# A nanobody against thiamine-phosphate synthase, mutation by mutation

A cysteine, flanked by a lysine and a threonine, marks one loop of thiamine-phosphate synthase from Eubacteriales, an enzyme of vitamin B1 synthesis. This protein is the target, and the binder is a nanobody.

Target sequence: MNKKLYIVTNRKLVKNKNMIDILKGSILGGADAIILREKDLTYRQLVPIAEKIKKITDSNNIPLIINNNIETALKIDAKGFHTGYQDYMNSNLKLKCTVGVSVHNTLEAINAQKKGADYLLAGHIFKTDCKKGLKGRGISFLKEILNNVSIPVIAIGGITEANIDTVLETNVRGAAVMSLVMASDDPFTTTYNLKKHFKK

Starting nanobody: QVQLVESGGGLVQPGGSLRLSCAASRSLSLFSYMGWYRQAPGKERESVASHYSDGSTKYADSVKGRFTISRDNAKNTVYLQMNSLKPEDTAVYYCTTEDRWTGGISWGQGTQVTVSS

Here is the predicted structure of the unmutated complex.
Amino acid sequence: MNKKLYIVTNRKLVKNKNMIDILKGSILGGADAIILREKDLTYRQLVPIAEKIKKITDSNNIPLIINNNIETALKIDAKGFHTGYQDYMNSNLKLKCTVGVSVHNTLEAINAQKKGADYLLAGHIFKTDCKKGLKGRGISFLKEILNNVSIPVIAIGGITEANIDTVLETNVRGAAVMSLVMASDDPFTTTYNLKKHFKK
Amino acid sequence: QVQLVESGGGLVQPGGSLRLSCAASRSLSLFSYMGWYRQAPGKERESVASHYSDGSTKYADSVKGRFTISRDNAKNTVYLQMNSLKPEDTAVYYCTTEDRWTGGISWGQGTQVTVSS
Repeated sequence: MNKKLYIVTNRKLVKNKNMIDILKGSILGGADAIILREKDLTYRQLVPIAEKIKKITDSNNIPLIINNNIETALKIDAKGFHTGYQDYMNSNLKLKCTVGVSVHNTLEAINAQKKGADYLLAGHIFKTDCKKGLKGRGISFLKEILNNVSIPVIAIGGITEANIDTVLETNVRGAAVMSLVMASDDPFTTTYNLKKHFKK
Repeated sequence: QVQLVESGGGLVQPGGSLRLSCAASRSLSLFSYMGWYRQAPGKERESVASHYSDGSTKYADSVKGRFTISRDNAKNTVYLQMNSLKPEDTAVYYCTTEDRWTGGISWGQGTQVTVSS
């Protein structure tokens, strides 16, 4: 069974390249999905970016998932839509695409599944402070969620090449990364090296 | 979540035919495959036929040559044409899908097929 690597955007983390080139490199390196997450952009600002990315993701037969901006998701006929737990639970979404929900505890995971979520983004597995969450405290939390839901779970938060094996040893469907790829000088190699851990 | 609605089941005599339909609430392009499973009373659910996104199909040995799976992308529907039905084909037939990107598995509620004199 092939586990999936999701790339979450944040254009503000991009250093010496533009975000489109980062995403092209990451897709060539083996990214399986793109979540377009640019929280400060309006519909009119986001649509042109989404259209550019969609051309690339369509050409590579992977989904473009739009975070929160439902008007953009509808305009471009996105393959997926992603939102946070509170927004999801307070909404009456009637979308024809795949819907993902960010969750931070087991109760949220159960409730999001019950309301109809198609997959969950569970975080923060590792903290990004100076201690690095390499002890695996978030792994027990991740396992608790996995034991209480039947829909796919994607792990997110502080995941790196050094710790990703502990995540992939669980029953997760995959992992998501943001800054590791967005801030990379070589997104192809960064993504390729991560994907080597996603055997089978 | 994907909703799958099966129809076309019923009572038929041995040697007869039925056509099952499974309508999906989403475009079939979202799935890596759609397929049919069946479960007879007191038995495990078993694979019957699968239609993959690349157009290929697979069948259980017990139904080869008698059952044909097909799809209509415009209607988001998968069909199971069942010919030369036998009493051993009596079961609840379930439609199933796998989301291409998430790997999520969805099941229909099932439709009863009964083959008896």

All structures and effects here come from comparing computed models, not from measurement. Residues are numbered sequentially along each chain, without an antibody numbering scheme. Each trial mutates the parent, meaning the best design so far.

## The binder's CDR1 and CDR3 loops

Trial 1 makes Leu30→Ile/Gly103→Arg, in CDR1 and CDR3 respectively. The starting nanobody cannot be placed reliably on the target, so neither old residue has known partners. The mutant is predicted to underperform the parent. Its placement is also uncertain, leaving no contacts to explain the result.

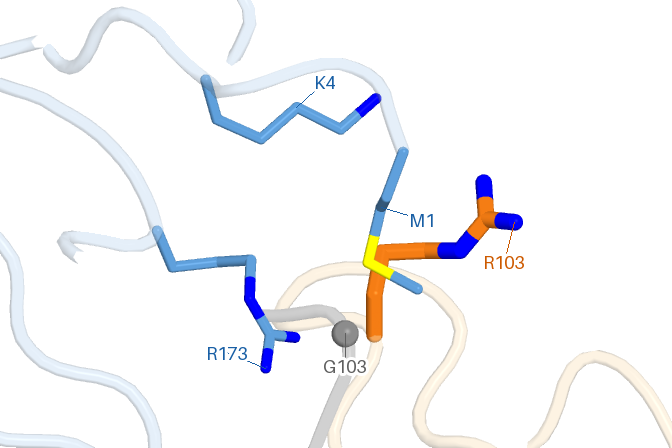
Gly103→Arg is shown with target Met1, Lys4 and Arg173, with the old residue gray, the new one orange and target residues blue. The close-ups each come from a single predicted structure, whose polar contacts are dashed; some don't hold up in repeat predictions, and the text doesn't count them.

Trial 2 combines Arg26→Gln/Leu30→Ile, two CDR1 positions without established contacts. Predicted affinity goes down. The pair removes a positive charge and moves a side-chain branch closer to the backbone, but with no dependable pose, neither change can be blamed.

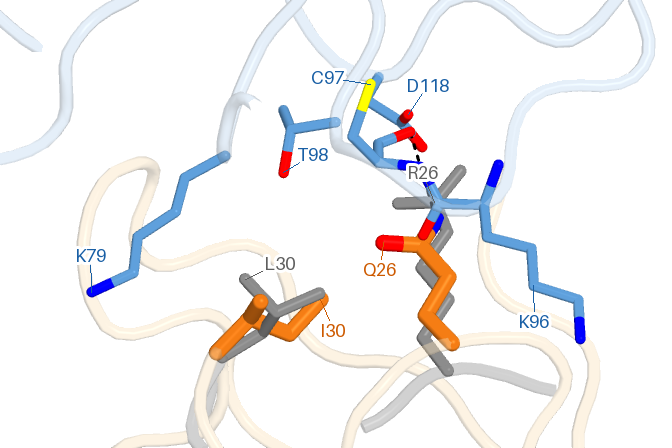
Arg26→Gln/Leu30→Ile is shown with target Lys79, Lys96, Cys97, Thr98 and Asp118.

Trial 3 tests Arg26→Gly alone, removing a side chain whose partners are unknown. The computed verdict on binding is unfavorable. The pose remains unresolved, although two losses involving this position suggest that the arginine contributes something.

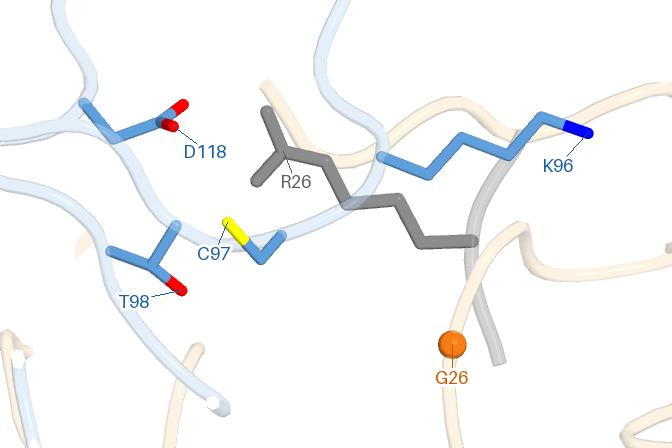
Arg26→Gly is shown with target Lys96, Cys97, Thr98 and Asp118.

Trial 4 makes Gly103→Val in CDR3, where the glycine has no assignable contacts. Modelled binding gets worse, and again no trustworthy pose emerges. Both replacements tried here add a side chain, so the loop may need glycine's flexibility or small size.

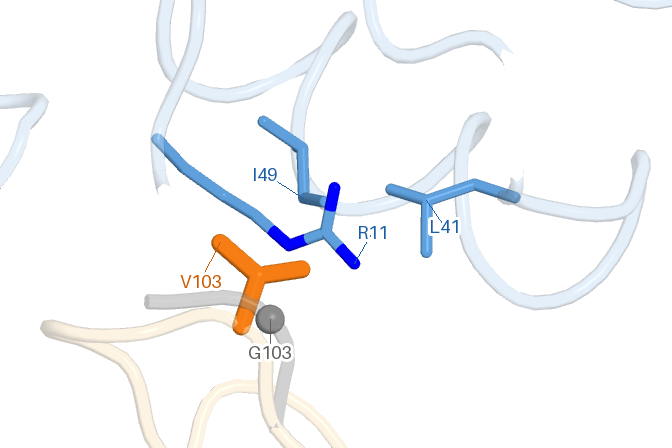
Gly103→Val is shown with target Arg11, Leu41 and Ile49, with the old binder laid onto the new pose.

## The middle of CDR3

Trial 5 introduces Trp101→Phe, shrinking an aromatic residue whose contacts are likewise unknown. This mutation is predicted to enhance affinity, and the variant becomes the parent. A defined pose now appears: Phe101 rests against target Ile62, Pro63 and Lys79, and its backbone hydrogen-bonds to target Tyr6. The smaller, wholly nonpolar ring probably fits this largely hydrophobic surface more readily.

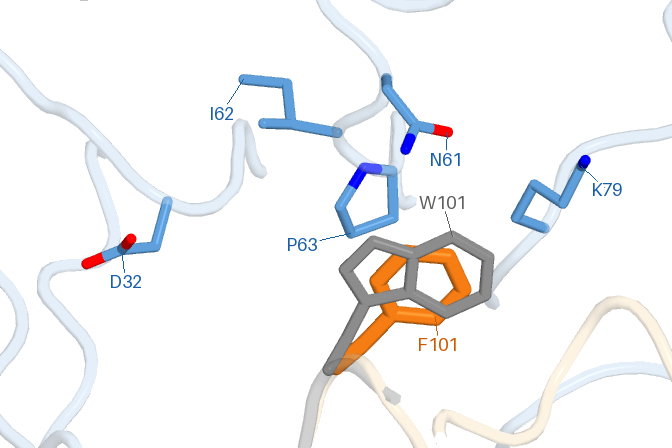
Trp101→Phe is shown with target Asp32, Asn61, Ile62, Pro63 and Lys79.

Trial 6 moves next door with Thr102→Pro. The threonine lies against target Tyr119 and Pro152. The proline variant is predicted to outbind the parent and replaces it.

Pro102 keeps both partners and adds target Thr98 and Asp118. Proline restricts the backbone and offers a nonpolar ring, which may hold the loop in a shape suited to this surface. Elsewhere, binder Gln1 reaches target Ile151, and binder Arg26 hydrogen-bonds to the backbone of target Leu95 and Gly116. In exchange, binder Asp99 loses a hydrogen bond to target Thr98, and Phe101 loses its Tyr6 hydrogen bond and Lys79 contact.

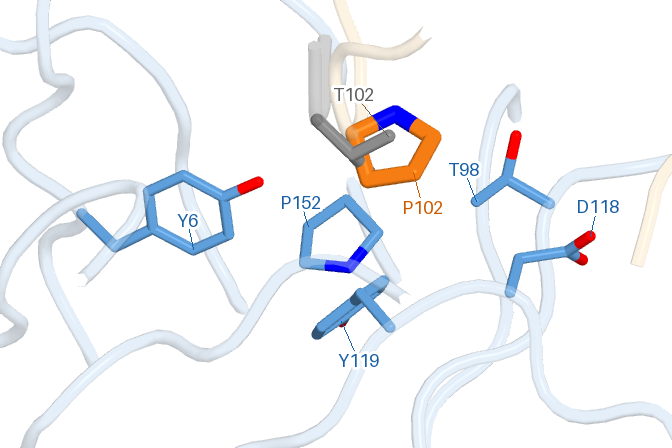
Thr102→Pro is shown with target Tyr6, Thr98, Asp118, Tyr119 and Pro152.

Trial 7 pairs Arg100→Glu/Ile105→Val in CDR3. Arg100 only grazes target Lys4, and Ile105 has no lasting contact. Predicted affinity rises, and both mutations are carried forward.

Glu100 forms a salt bridge and a backbone hydrogen bond with target Arg173, while Phe101 regains target Lys79. Val105 stays off the interface. An acid plausibly suits this positively charged neighborhood better than an arginine, though the trial does not separate the two mutations.

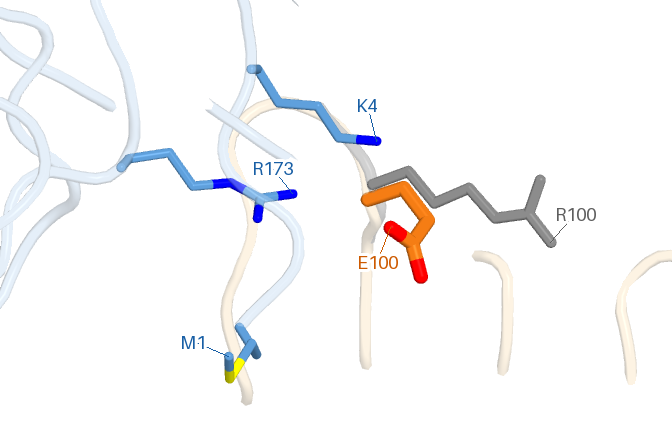
Arg100→Glu is shown with target Met1, Lys4 and Arg173.

## Around the target's Cys97 loop and Tyr119

Trial 8 makes Leu30→Met/Ser32→Ala/Asp99→Leu. Leu30 sits against target Lys79 and Cys97, whereas Ser32 in CDR1 and Asp99 in CDR3 have no stable partners. For this combination, the predicted effect on binding is unfavorable, so the parent stays.

Met30 lies along target Lys96, Cys97 and Thr98, Leu99 brushes target Asp118, and Ala32 touches nothing consistently. Binder Pro102 gains packing with target Arg173. However, binder Gln1 trades hydrogen bonds with target Gly116 and Asp118 for one with Ser150, and binder Arg26 leaves target Lys96. These peripheral losses may outweigh the new packing.

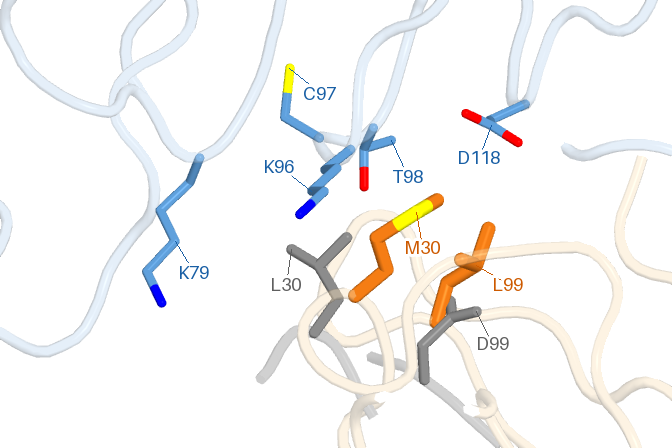
Leu30→Met and Asp99→Leu are shown with target Lys79, Lys96, Cys97, Thr98 and Asp118.

Trial 9 applies Glu100→Ser/Phe101→Trp/Pro102→Thr. In the parent, Glu100 pairs with target Arg173, and Phe101 nestles among target Tyr6, Pro63, Ile65, Lys79, Gly80, Thr98 and Tyr119. Pro102 meets target Thr98, Asp118, Tyr119 and Pro152, with a backbone hydrogen bond to Arg173. Modelled binding gets much worse.

Ser100 has no salt bridge and only skims target Met1. Trp101 keeps the ring's partners except Lys79, while Thr102 loses Thr98 and Asp118. Two of these mutations reverse earlier gains, so the damage is probably shared.

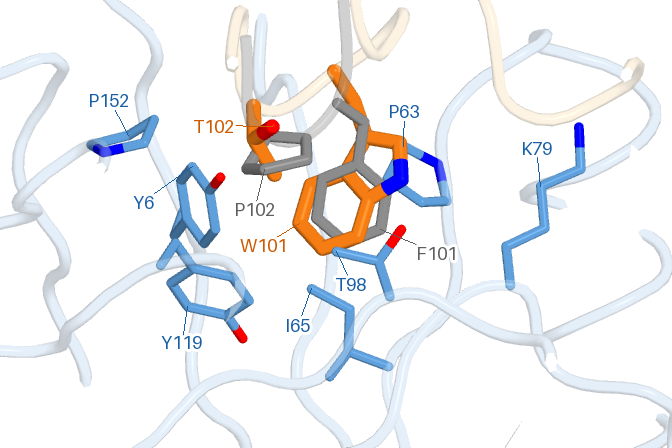
Phe101→Trp and Pro102→Thr are shown with target Tyr6, Pro63, Ile65, Lys79, Thr98, Tyr119 and Pro152.

Trial 10 isolates Asp99→Leu, at a position with no persistent target contact in the parent. It is predicted to reduce affinity sharply. Leu99 settles against target Asp118, but in CDR1, Arg26 loses its hydrogen bonds to the backbone of target Leu95 and Gly116, and Ser27 loses a backbone hydrogen bond with target Lys96. With this parent's CDR1, the leucine seems to disturb how that loop sits.

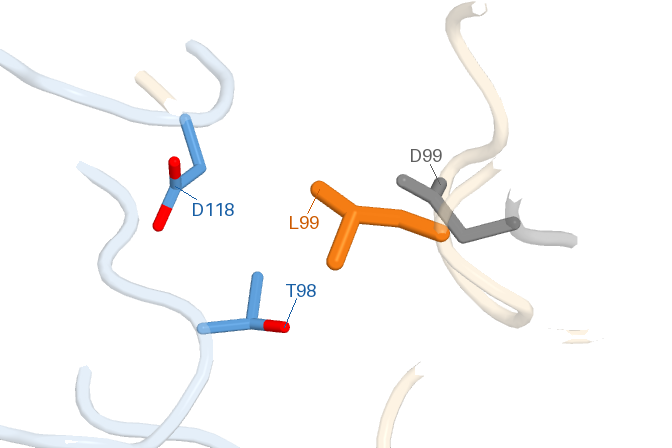
Asp99→Leu is shown with target Thr98 and Asp118.

Trial 11 makes Leu30→Ile/Phe101→Leu/Pro102→Phe. The old residues cover target Lys79 and Cys97, the hollow around Tyr6 and Ile65, and the Tyr119 and Pro152 surface, respectively. The mutant is predicted to fall far short of the parent. It can no longer be positioned with confidence. Losing the flat ring at 101 while replacing the rigid proline with a bulky residue could spoil the fit, but no single mutation can be held responsible.

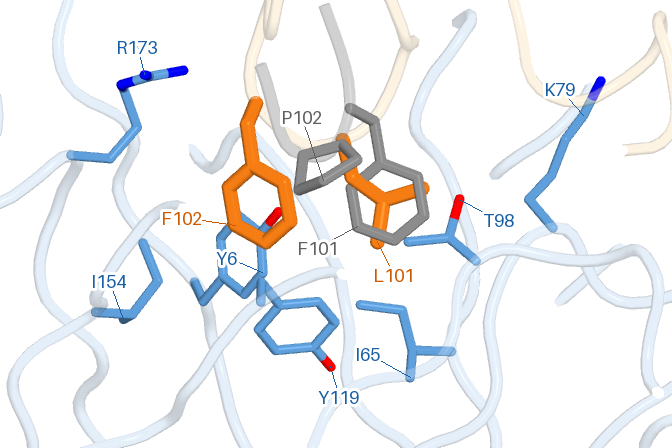
Phe101→Leu and Pro102→Phe are shown with target Tyr6, Ile65, Lys79, Thr98, Tyr119, Ile154 and Arg173.

Trial 12 combines Leu30→Met/Lys58→Asn. Leu30 contacts target Lys79 and Cys97, while Lys58, in CDR2, does not engage the target. Predicted affinity drops.

Met30 makes only glancing contact with target Thr98, and Asn58 remains uninvolved. Binder Gln1 rearranges its hydrogen bonds, and binder Arg26 loses those to target Leu95 and Gly116. A looser CDR1 may explain the decline, although either mutation could be behind it.

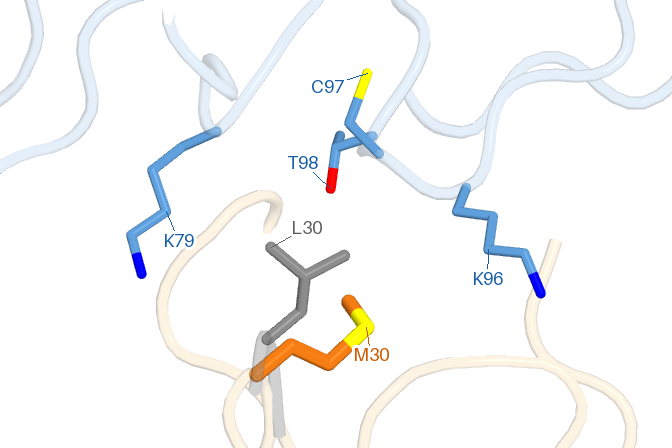
Leu30→Met is shown with target Lys79, Lys96, Cys97 and Thr98.

Trial 13 makes Leu30→Met/Phe31→Leu/Asp99→Leu. Of the old residues, only Leu30 holds steady contacts, with target Lys79 and Cys97. The computed verdict on binding is favorable, and all three mutations enter the parent.

Met30 leans on target Cys97, Leu99 lightly touches target Asp118, and Leu31 has no regular partner. Phe101 gains a backbone hydrogen bond to target Thr98. Binder Gln1 swaps its backbone-to-backbone bonds with target Gly116 and Ala117 for other hydrogen bonds to the backbone of Gln113 and Ala117, while Arg26 lets go of target Leu95.

The contacts do not fully explain why mutations from losing trials succeed here. Compared with trial 8, this variant keeps Ser32 and shrinks Phe31, which might help the loops accommodate Met30 and Leu99. Phe31→Leu is never tested alone.

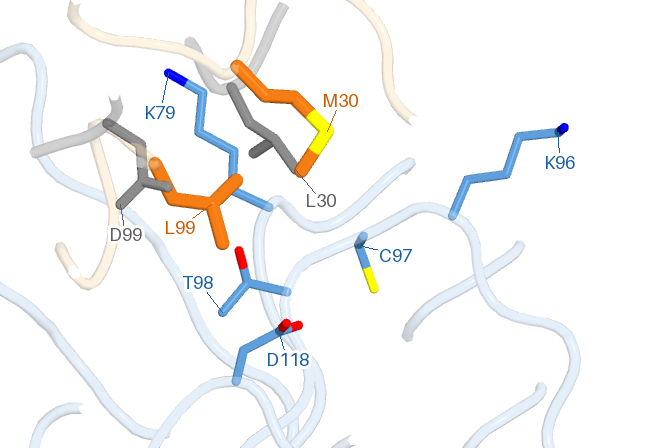
Leu30→Met and Asp99→Leu are shown with target Lys79, Lys96, Cys97, Thr98 and Asp118.

## CDR3 near the target's Arg173 and Tyr6

Trial 14 makes Glu100→Gln/Gly103→Arg. In the current parent, Glu100 only brushes target Arg173, and Gly103 lies at the fringe of target Pro152 and Arg173. Modelled binding becomes far weaker, and no reliable pose remains. Removing an acid and adding a large positive side chain beside Arg173 could cause repulsion, crowding or both.

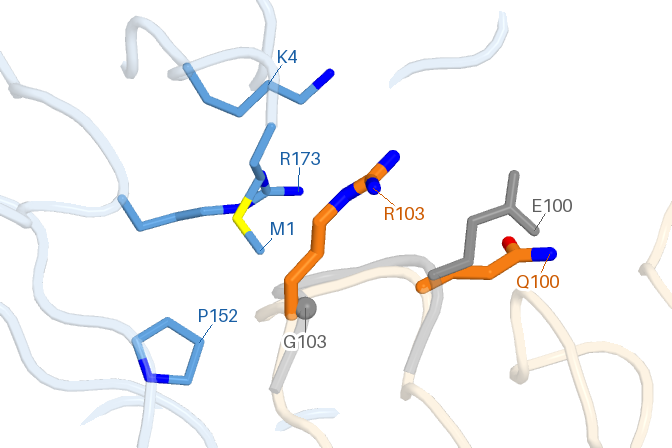
Glu100→Gln/Gly103→Arg is shown with target Met1, Lys4, Pro152 and Arg173, with the variant laid onto the parent's pose.

Trial 15 adds a single hydroxyl through Phe101→Tyr. The phenylalanine contacts target Tyr6, Pro63, Ile65, Lys79 and Thr98, and its backbone hydrogen-bonds to Thr98. The mutation is predicted to reduce affinity greatly. Tyr101 retains only Pro63. The hollow apparently has no room or suitable partner for a hydroxyl at the ring's tip.

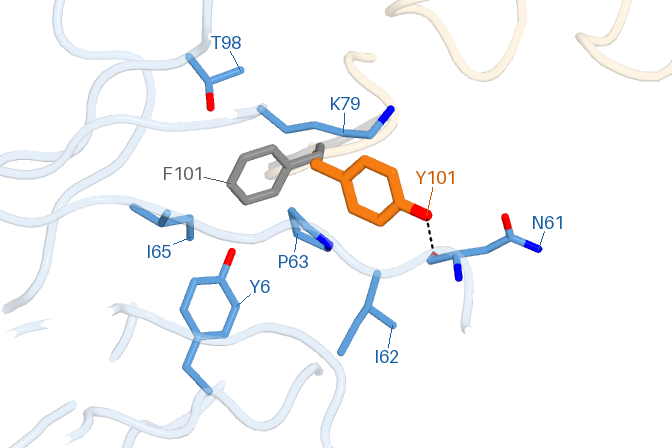
Phe101→Tyr is shown with target Tyr6, Asn61, Ile62, Pro63, Ile65, Lys79 and Thr98.

## What the target wants from a binder

The best design overall comes from trial 13 and carries Leu30→Met/Phe31→Leu/Asp99→Leu/Arg100→Glu/Trp101→Phe/Thr102→Pro/Ile105→Val. It is predicted to bind far better than the starting nanobody, with a confidently modelled interface.

Final nanobody: QVQLVESGGGLVQPGGSLRLSCAASRSLSMLSYMGWYRQAPGKERESVASHYSDGSTKYADSVKGRFTISRDNAKNTVYLQMNSLKPEDTAVYYCTTELEFPGGVSWGQGTQVTVSS

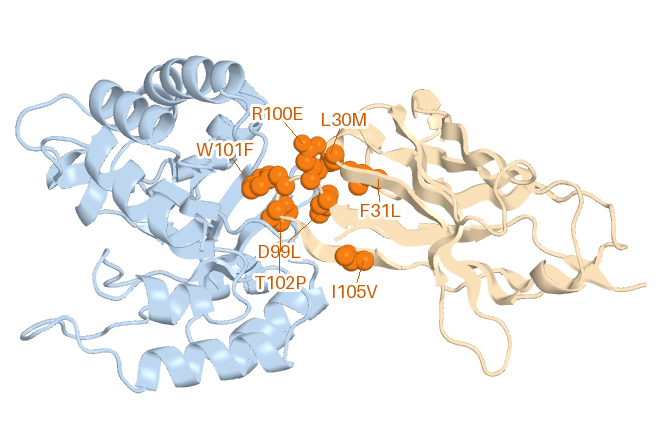
The final complex is shown with the target pale blue, the binder pale orange and side chains that differ from the start as orange spheres.

The predictions favor an interface centered on two CDR3 residues. Binder position 101 calls for phenylalanine, a compact nonpolar ring for the hollow formed by target Tyr6, Pro63, Ile65, Lys79 and Thr98. Position 102 calls for proline, lying against target Thr98, Asp118, Tyr119 and Pro152 while its backbone hydrogen-bonds to Arg173. Beside them, the models lean toward an acid at 100, though its salt bridge does not persist in the final design, and toward glycine at 103.

The rim is mostly polar. Binder Gln1, a framework residue never mutated here, hydrogen-bonds with target Gln113, Ala117 and Asp118. Binder Arg26 forms a salt bridge with target Asp118 and a hydrogen bond to the backbone of Cys97, against which binder Met30 adds nonpolar contact.

The predictions argue against tyrosine or tryptophan at 101, replacing the arginine at 26, and adding bulk at 103 or positive charge near target Arg173. They support Met30 and Leu99 only as a set with Leu31, so those mutations are best kept together.